# Mutations in a minibinder against a MarR family regulator

The starting design is a helical minibinder of 66 residues. Its first and third helices lie across strands, loops and helices of the target, a MarR family EPS-associated transcriptional regulator from Betaproteobacteria. All structures and outcomes here are model predictions, untested by experiment.

Target sequence: MTPEEQASFRLLRAVQQHPEYSQRELAQAVGLSLGRTNYVLRALIEKGWVKIDRFMQSTEKVNKTAYILTPTGLHHRLMLTRNYINRKKQEYAALESELAVLLAEEGEGARSKPVTGFGGPTQQ

Starting binder: SMDSLFNPSERRMARSKRKEILDYAKKQGLDTDLIKKKFKEAYKKAKGKVLEYIKLINNVHVEALQ

Predicted structure:
């Protein structure tokens, strides 16, 4: 997942979960600068994945801006979620394999003399 | 009867969002009657908070496929 896709994914999730958030609150929630959040959010609005809406909130009689996920935006968020999960599964499998190798090397080092200082090409 | 707890500005937003979801659902061949039923359930759950209502209905068309 590219940094751009990751930023888009985080913003789409935040918009879905918090339509009440300002751009500053969205930036804080996703860990981006306000400037980058504005740039990515404008791109999402241009694509029709997010829309901006203004309404008068009943409780305070104040105009509020809401960033609202569109049906097309939800589709793309779900696709990005699937891709994120698949990438994380691949990373987990790779970490599991590396840990298994390192643990086997540690066991070899503890039982045998460190003649080479490296683990052999052993299948574990 | 629906939207009675919303002010006119909030009603406009709720109606706009429902239309958006229904238009999308029609293009996908989904059951719009089931989606309308889910709108009624969400209205009761939102208890007059329009942004909570929007949050609840935003994915009802996905839920209707299940």
């Amino acid at each position: 997942m590219t940094p751009e896709e990751q930023a888009s994914f985080r913003l789409l999730r935040a918009v879905q979960q918090h339509p009440e958030y300002s751009q500053r609150e969205l930036a804080q929630a996703v860990g981006l600068s306000l400037g980058r959040t504005n740039y990515v959010l404008r791109a999402l609005i241009e694509k029709g994945w997010v829309k901006i809406d203004r309404f008068m909130q009943s409780t305070e009689k104040v105009n509020k801006t809401a960033y609202i996920l569109t049906p097309t935006g939800l589709h793309h968020r779900l696709m990005l979620t699937r891709n994120y999960i698949n990438r994380k599964k691949q990373e987990y499998a790779a970490l599991e394999s590396e840990l298994a190798v390192l643990l086997a090397e540690e066991g070899e080092g503890a039982r045998s003399k460190p003649v080479t200082g490296f683990g052999g090409p052993t299948q574990q | 009867s629906m939207d009675s707890l919303f002010n006119p500005s909030e009603r406009r937003m709720a109606r706009s969002k429902r239309k958006e979801i229904l238009d999308y659902a029609k293009k996908q061949g989904l059951d719009t009657d089931l989606i309308k039923k889910k709108f009624k359930e969400a209205y009761k759950k939102a208890k007059g908070k329009v942004l909570e209502y929007i949050k609840l209905i935003n994915n009802v068309h996905v839920e209707a496929l299940q």

Binder Asn7, Ser9, Glu10 and Arg12 hydrogen-bond along the target segment from Arg54 to Ser58. Binder Met13, Val50, Leu51 and Ile54 together cover target Phe55 and Ile68. Farther along, binder Glu20 pairs with target Lys51, and binder Tyr24 rests on target Pro71. Each variant is built on and compared with the baseline, the best design up to that point.

## 1. Binder positions 17 and 28

The first variant has glutamine in place of Lys17, which packs on target Ile68 and hydrogen-bonds to the backbone of Leu69, and methionine in place of Gln28, which has no steady contact. It outperforms the starting design in silico and becomes the baseline.

Binder Gln17 keeps the backbone bond and adds one to target Lys51, while Met28 grazes target His75. Binder Tyr24 gains target Thr72 and His75, although binder Asn58 leaves target Leu69. Removing a positive charge near Lys51 plausibly helps, but neither mutation is tested alone.

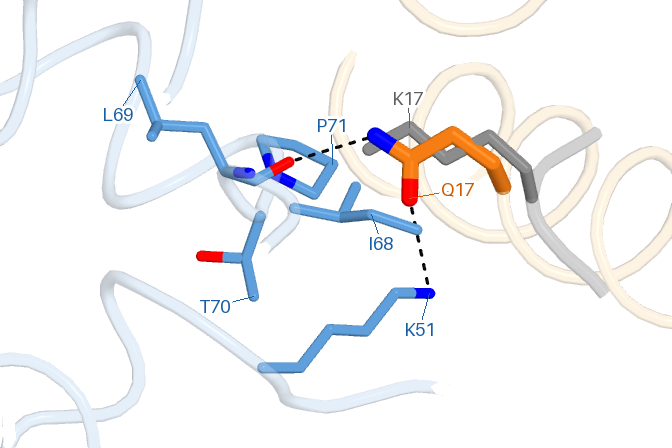
Glutamine in place of binder Lys17 near target Lys51, Ile68 and Leu69, with the old side chain gray, the new one orange and target residues blue. Dashes in these pictures mark polar contacts in a single prediction; a bond that most other predictions lack is treated as absent in the text.

## 2. Binder position 17

Glutamate goes in place of Gln17, which hydrogen-bonds to target Lys51 and the Leu69 backbone. The variant scores below the baseline and is dropped.

Glu17 forms a salt bridge with Lys51 but loses the backbone bond, and binder Tyr24 loses target Thr72 and His75. An amide can both donate and accept hydrogen bonds, whereas a carboxylate only accepts, which may explain the preference.

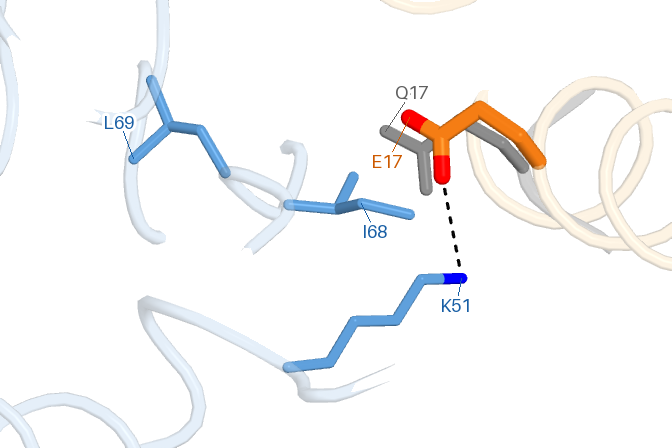
Glutamate in place of binder Gln17, with target Lys51, Ile68 and Leu69.

## 3. Binder positions 16 and 17

This variant carries aspartate in place of Ser16, which brushes target Lys51, and arginine in place of Gln17, the link between target Lys51 and Leu69. The pair is predicted to diminish binding sharply and is discarded.

Arg17 packs on target Ile68 but makes neither of glutamine's bonds. Asp16 lies near target Asp53 and Arg17 near target Lys51, so repulsion between like charges could contribute at either position.

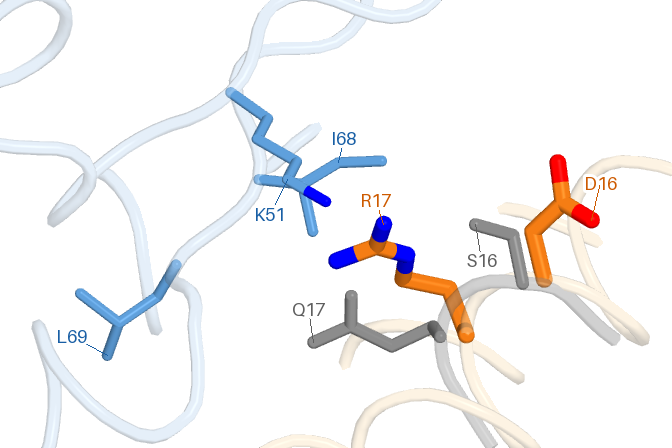
Arginine and aspartate in place of binder Gln17 and Ser16, with target Lys51, Ile68 and Leu69.

## 4. Binder positions 7 and 58

Serine stands in place of Asn7, which hydrogen-bonds to target Ser58 and the Met56 backbone, and valine in place of Asn58, which touches target Leu74. The variant scores level with the baseline, which stays.

Ser7 retains the backbone bond, and Val58 packs on target Gln16 and Leu69. Binder Tyr24 loses target Thr72 and His75 while binder Ser16 bonds to target Lys51, so gains and losses may cancel.

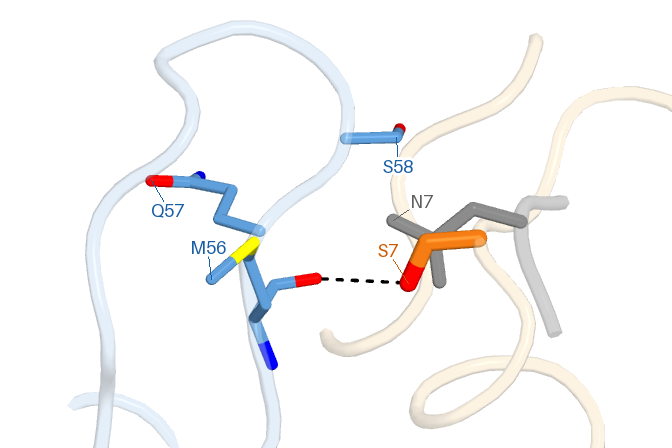
Serine in place of binder Asn7, with target Met56, Gln57 and Ser58.

## 5. Binder positions 54 and 66

The mutations are glutamine in place of Ile54, which sits against target Ile68, and alanine in place of the terminal Gln66, which touches target Leu78. This variant underperforms badly in silico and is set aside.

Gln54 hardly reaches Ile68, and Ala66 has no lasting contact. A polar amide probably suits the hydrophobic surface of Ile68 poorly, though the alanine may share responsibility.

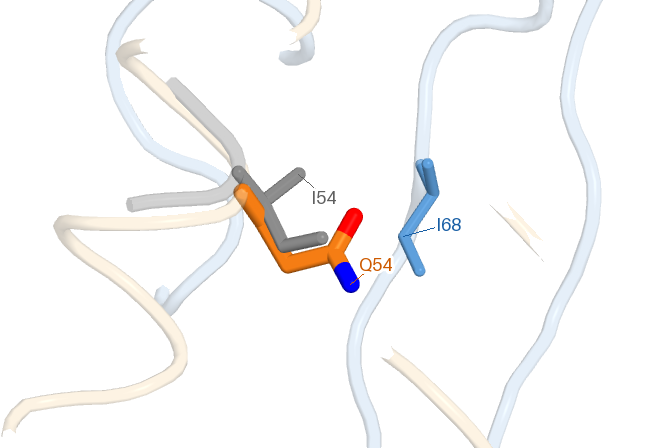
Glutamine in place of binder Ile54, with target Ile68.

## 6. Binder positions 7 and 54

Here arginine is in place of Asn7, the partner of target Met56 and Ser58, and lysine in place of Ile54, which covers target Ile68. The variant scores far below the baseline and is dropped.

The model cannot place this binder with confidence, so new contacts cannot be read. Burying a charge against Ile68 would be costly, consistent with the previous variant, but Arg7 cannot be ruled out.

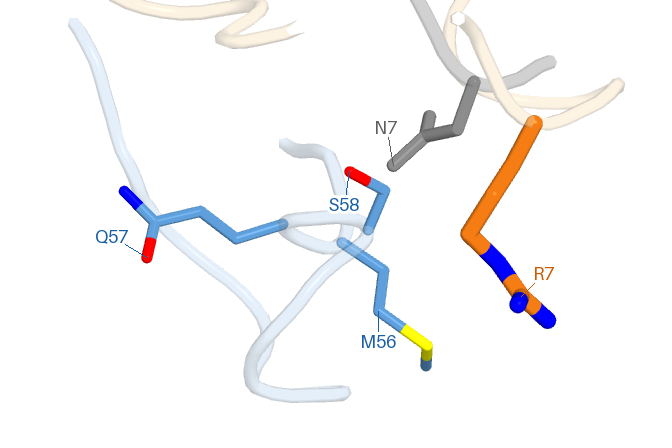
Arginine in place of binder Asn7, with target Met56, Gln57 and Ser58.

## 7. Binder positions 6 and 24

Isoleucine goes in place of Phe6, which skims target Ser58, and phenylalanine in place of Tyr24, which packs on target Pro71, Thr72 and His75 and hydrogen-bonds to the histidine. Predicted binding is essentially unchanged, and the baseline stands.

Ile6 remains peripheral. Phe24 preserves the packing without the hydrogen bond, suggesting that the hydroxyl is dispensable.

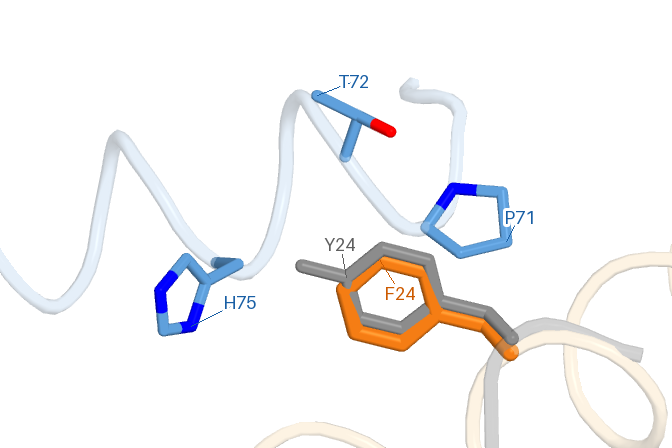
Phenylalanine in place of binder Tyr24, with target Pro71, Thr72 and His75.

## 8. Binder position 16

This variant has tyrosine in place of Ser16, which only brushes target Lys51. It performs like the baseline in silico and is not kept.

Despite its size, Tyr16 makes equally little contact, so it probably finds no surface to cover at this edge.

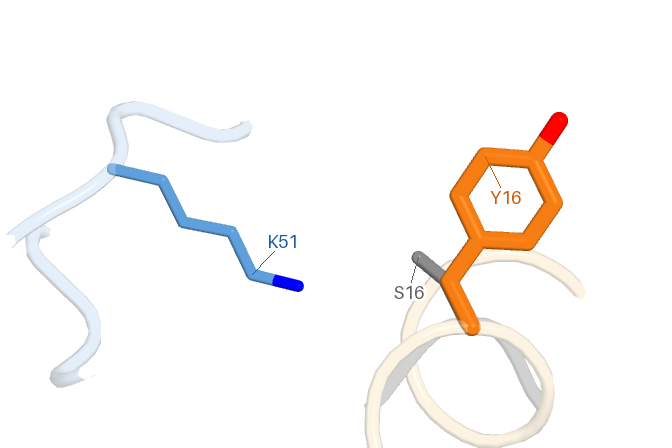
Tyrosine in place of binder Ser16, with target Lys51.

## 9. Binder position 62

Leucine is tried in place of Val62, which lies against target Leu74 and Leu78. The two designs score alike, and valine stays.

Leu62 meets the same leucines. This hydrophobic patch appears to accept either size without rewarding the extra carbon.

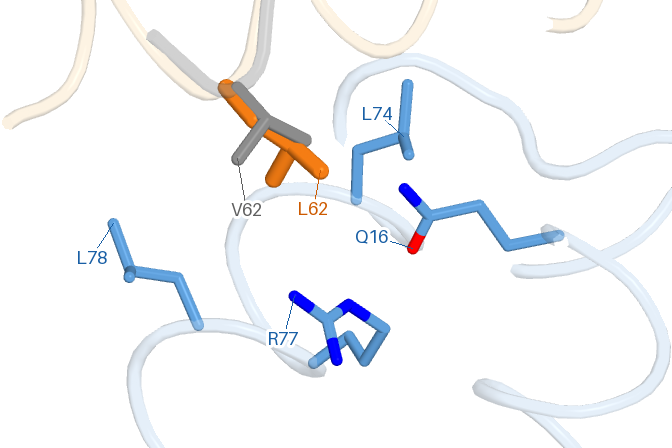
Leucine in place of binder Val62, with target Gln16, Leu74, Arg77 and Leu78.

## 10. Binder positions 20 and 28

The binder receives arginine in place of Glu20, which forms a salt bridge with target Lys51 and packs on Pro71, and tyrosine in place of Met28, which grazes target His75. The mutations are predicted to diminish binding and are not retained.

Arg20 packs on Lys51 and Pro71, Tyr28 finds no steady partner, and binder Gln17 loses its bond to Lys51. A positive charge beside that lysine may be unfavorable, though the mutations are not separated.

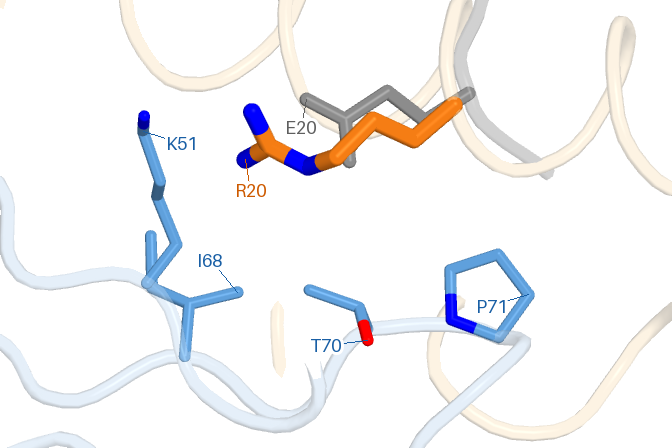
Arginine in place of binder Glu20, with target Lys51, Ile68, Thr70 and Pro71.

## 11. Binder position 24

The sole mutation is leucine in place of Tyr24, whose ring spans target Pro71, Thr72 and His75. The variant falls far below the baseline in silico and is discarded.

Leu24 reaches only Pro71. Since phenylalanine is tolerated, hydrophobicity alone seems insufficient, and the short, branched side chain probably lacks the necessary reach or flat shape.

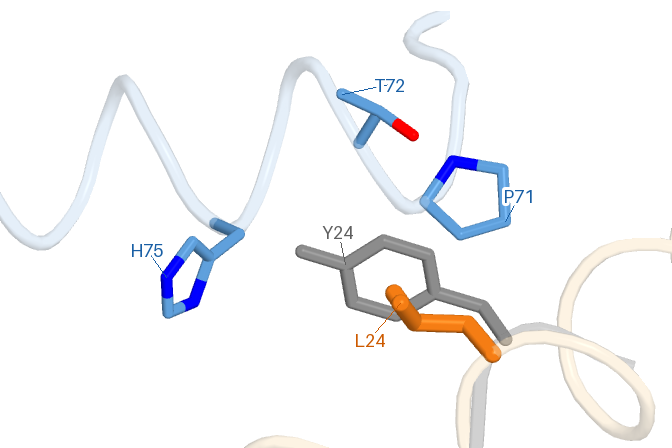
Leucine in place of binder Tyr24, with target Pro71, Thr72 and His75.

## 12. Binder position 61

Phenylalanine goes in place of His61, which packs on target Pro71 and Leu74. The mutation is predicted to boost binding, and this variant becomes the baseline.

Phe61 touches the same residues, and binder Met28 now settles against target His75. Proline and leucine side chains offer no hydrogen-bond partners for histidine's ring nitrogens, so removing that polar ring may account for the gain.

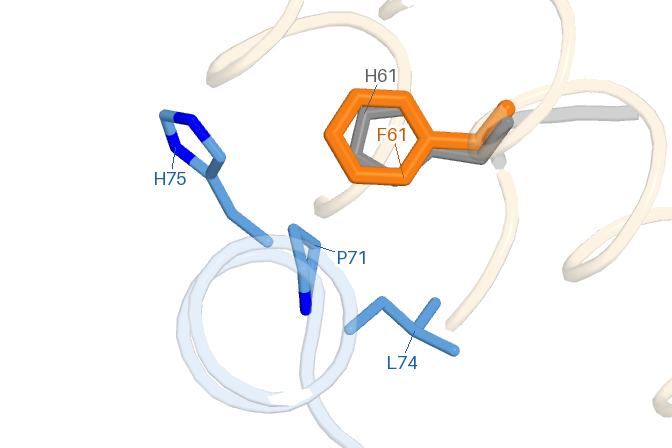
Phenylalanine in place of binder His61, with target Pro71, Leu74 and His75.

## 13. Binder position 20

This variant puts isoleucine in place of binder Glu20, the partner of target Lys51 and Pro71. It scores on a par with the baseline and is not adopted.

Ile20 keeps the proline contact but cannot form the salt bridge. Either that bridge adds little or nonpolar packing compensates for it.

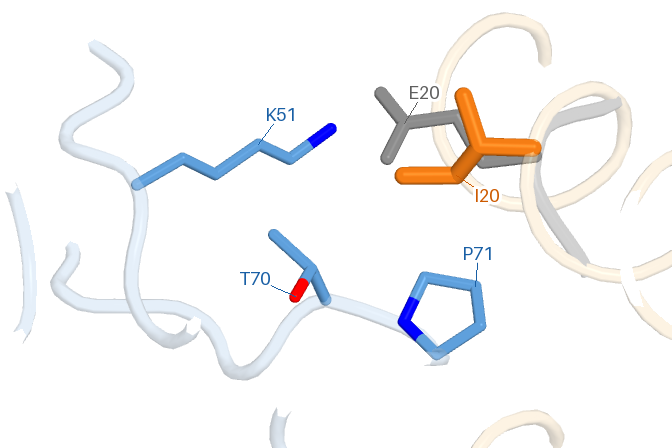
Isoleucine in place of binder Glu20, with target Lys51, Thr70 and Pro71.

## 14. Binder positions 16 and 24

Aspartate returns in place of Ser16, at the fringe of target Lys51, with arginine in place of Tyr24, which covers target Pro71, Thr72 and His75. Predicted binding holds steady, and the baseline remains.

Arg24 packs on Pro71 and hydrogen-bonds to His75, perhaps because its length and flat tip supply what leucine lacks. Asp16 again sits near target Asp53, and its tolerance here points tentatively to Arg17 as the greater problem in variant 3.

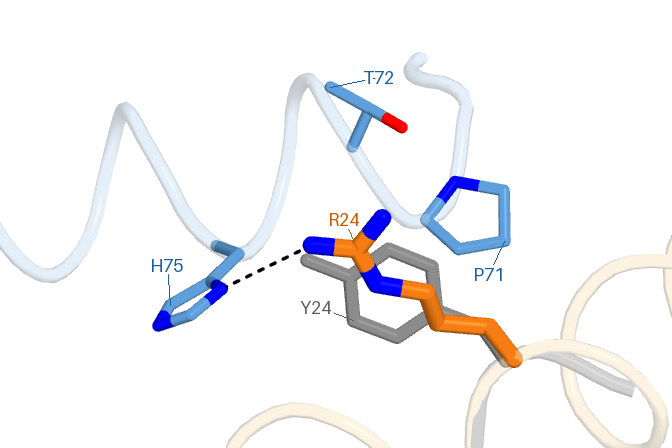
Arginine in place of binder Tyr24, with target Pro71, Thr72 and His75.

## 15. Binder positions 12 and 61

Tryptophan is in place of Arg12, which pairs with target Asp53 and bonds to the Arg54 backbone, and threonine in place of Phe61, which rests on target Pro71 and Leu74. The variant matches the baseline in silico and is not kept.

Trp12 scarcely meets Asp53, Thr61 retains only Leu74, and binder Met28 loses target His75. The contacts do not explain why these losses cost so little.

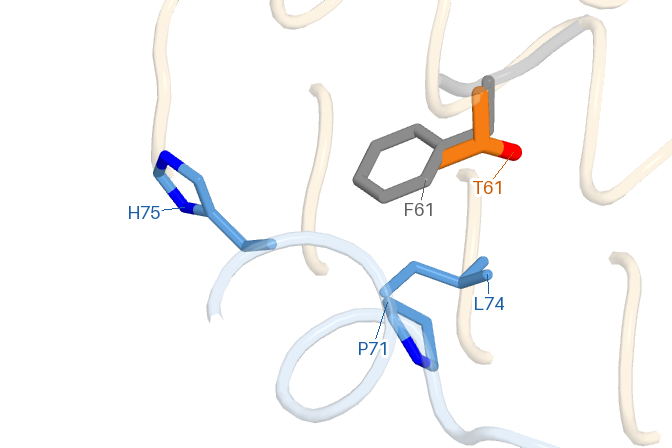
Threonine in place of binder Phe61, with target Pro71, Leu74 and His75.

## 16. Binder positions 24 and 51

This variant combines phenylalanine in place of Tyr24, beside target Pro71, Thr72 and His75, with aspartate in place of Leu51, which packs on target Pro19, Glu20, Phe55 and Ala66. It scores about the same as the baseline, which is retained.

Phe24 keeps Pro71 and Thr72, so contact with His75 appears optional here. Asp51 touches only the like-charged target Glu20. New contacts from binder Ser16 and Glu20 to target Lys51 might offset the lost packing.

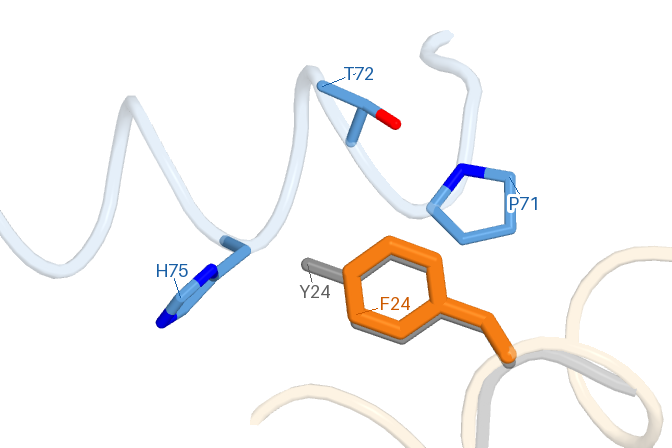
Phenylalanine in place of binder Tyr24, with target Pro71, Thr72 and His75.

## 17. Binder position 61

Leucine goes in place of Phe61, which contacts target Pro71 and Leu74. No clear change in binding is predicted, and phenylalanine stays.

Leu61 holds only Pro71, and binder Met28 again leaves target His75. Neither that methionine contact nor an aromatic ring at position 61 seems necessary.

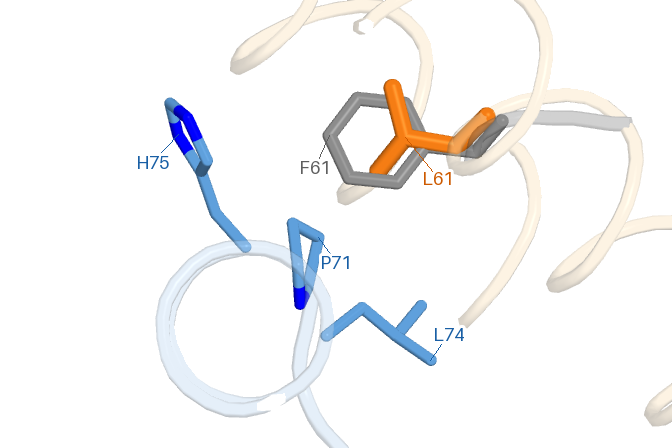
Leucine in place of binder Phe61, with target Pro71, Leu74 and His75.

## 18. Binder positions 61 and 62

The variant has isoleucine in place of Phe61, on target Pro71 and Leu74, and leucine in place of Val62, on target Leu74 and Leu78. It is comparable to the baseline in silico and is not carried forward.

Ile61 just skims Leu74, and Leu62 packs on Leu74 alone. This tolerance suggests that the gain in variant 12 owes more to removing histidine than to a precise phenylalanine fit.

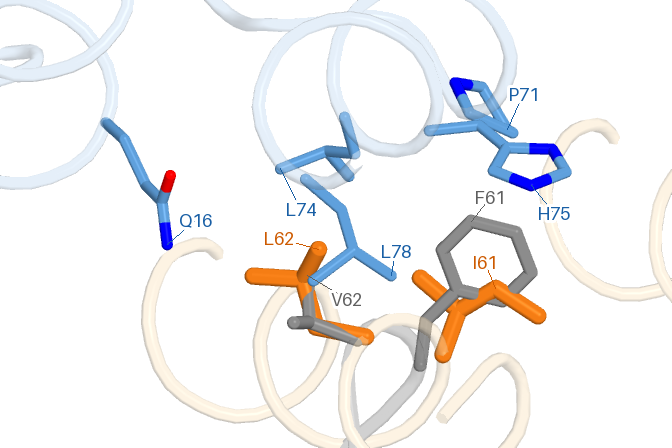
Isoleucine and leucine in place of binder Phe61 and Val62, with target Gln16, Pro71, Leu74, His75 and Leu78.

## 19. Binder positions 13 and 50

Leucine stands in place of Met13, which covers target Asp53, Phe55 and Ile68, and alanine in place of Val50, which also touches Phe55. The variant scores even with the baseline, which is kept.

Leu13 preserves methionine's contacts, while Ala50 hardly reaches Phe55. Continued cover from position 13 may make the smaller neighbor acceptable.

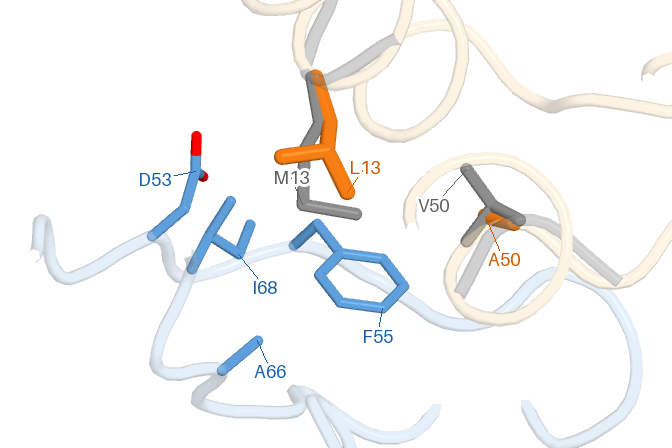
Leucine and alanine in place of binder Met13 and Val50, with target Asp53, Phe55, Ala66 and Ile68.

## The final design and what the target favors

The best design is variant 12, carrying binder Gln17, Met28 and Phe61. It far outperforms the starting design in silico, and its interface is predicted with confidence.

Final binder: SMDSLFNPSERRMARSQRKEILDYAKKMGLDTDLIKKKFKEAYKKAKGKVLEYIKLINNVFVEALQ

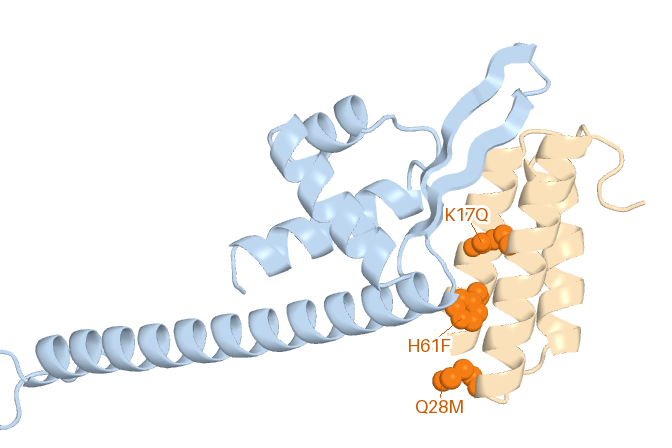
The final complex, with the target pale blue, the binder pale orange and side chains that differ from the start as orange spheres.

The predictions favor hydrophobic cover for target Phe55 and Ile68, with methionine or leucine at binder position 13 and isoleucine at 54. Both variants with a polar or charged residue at 54 fare much worse, although each carries a second mutation. Alongside this patch, binder residues 7, 9 and 10 supply hydrogen bonds to target Met56 and Ser58.

Near target Lys51, the predictions favor a neutral amide at binder position 17 that can also bond to the Leu69 backbone. Glutamate there is worse despite its salt bridge, and positive charge at binder 17 or 20 is best avoided, on evidence from paired mutations. Position 20 accepts glutamate or isoleucine.

Against the target helix running from Pro71 to Leu78, the predictions favor a long or flat side chain at binder position 24: tyrosine, phenylalanine and arginine are tolerated, while leucine is costly. At binder 61, phenylalanine outperforms histidine and several smaller residues serve about as well, and at 62 either valine or leucine suits the neighboring target leucines.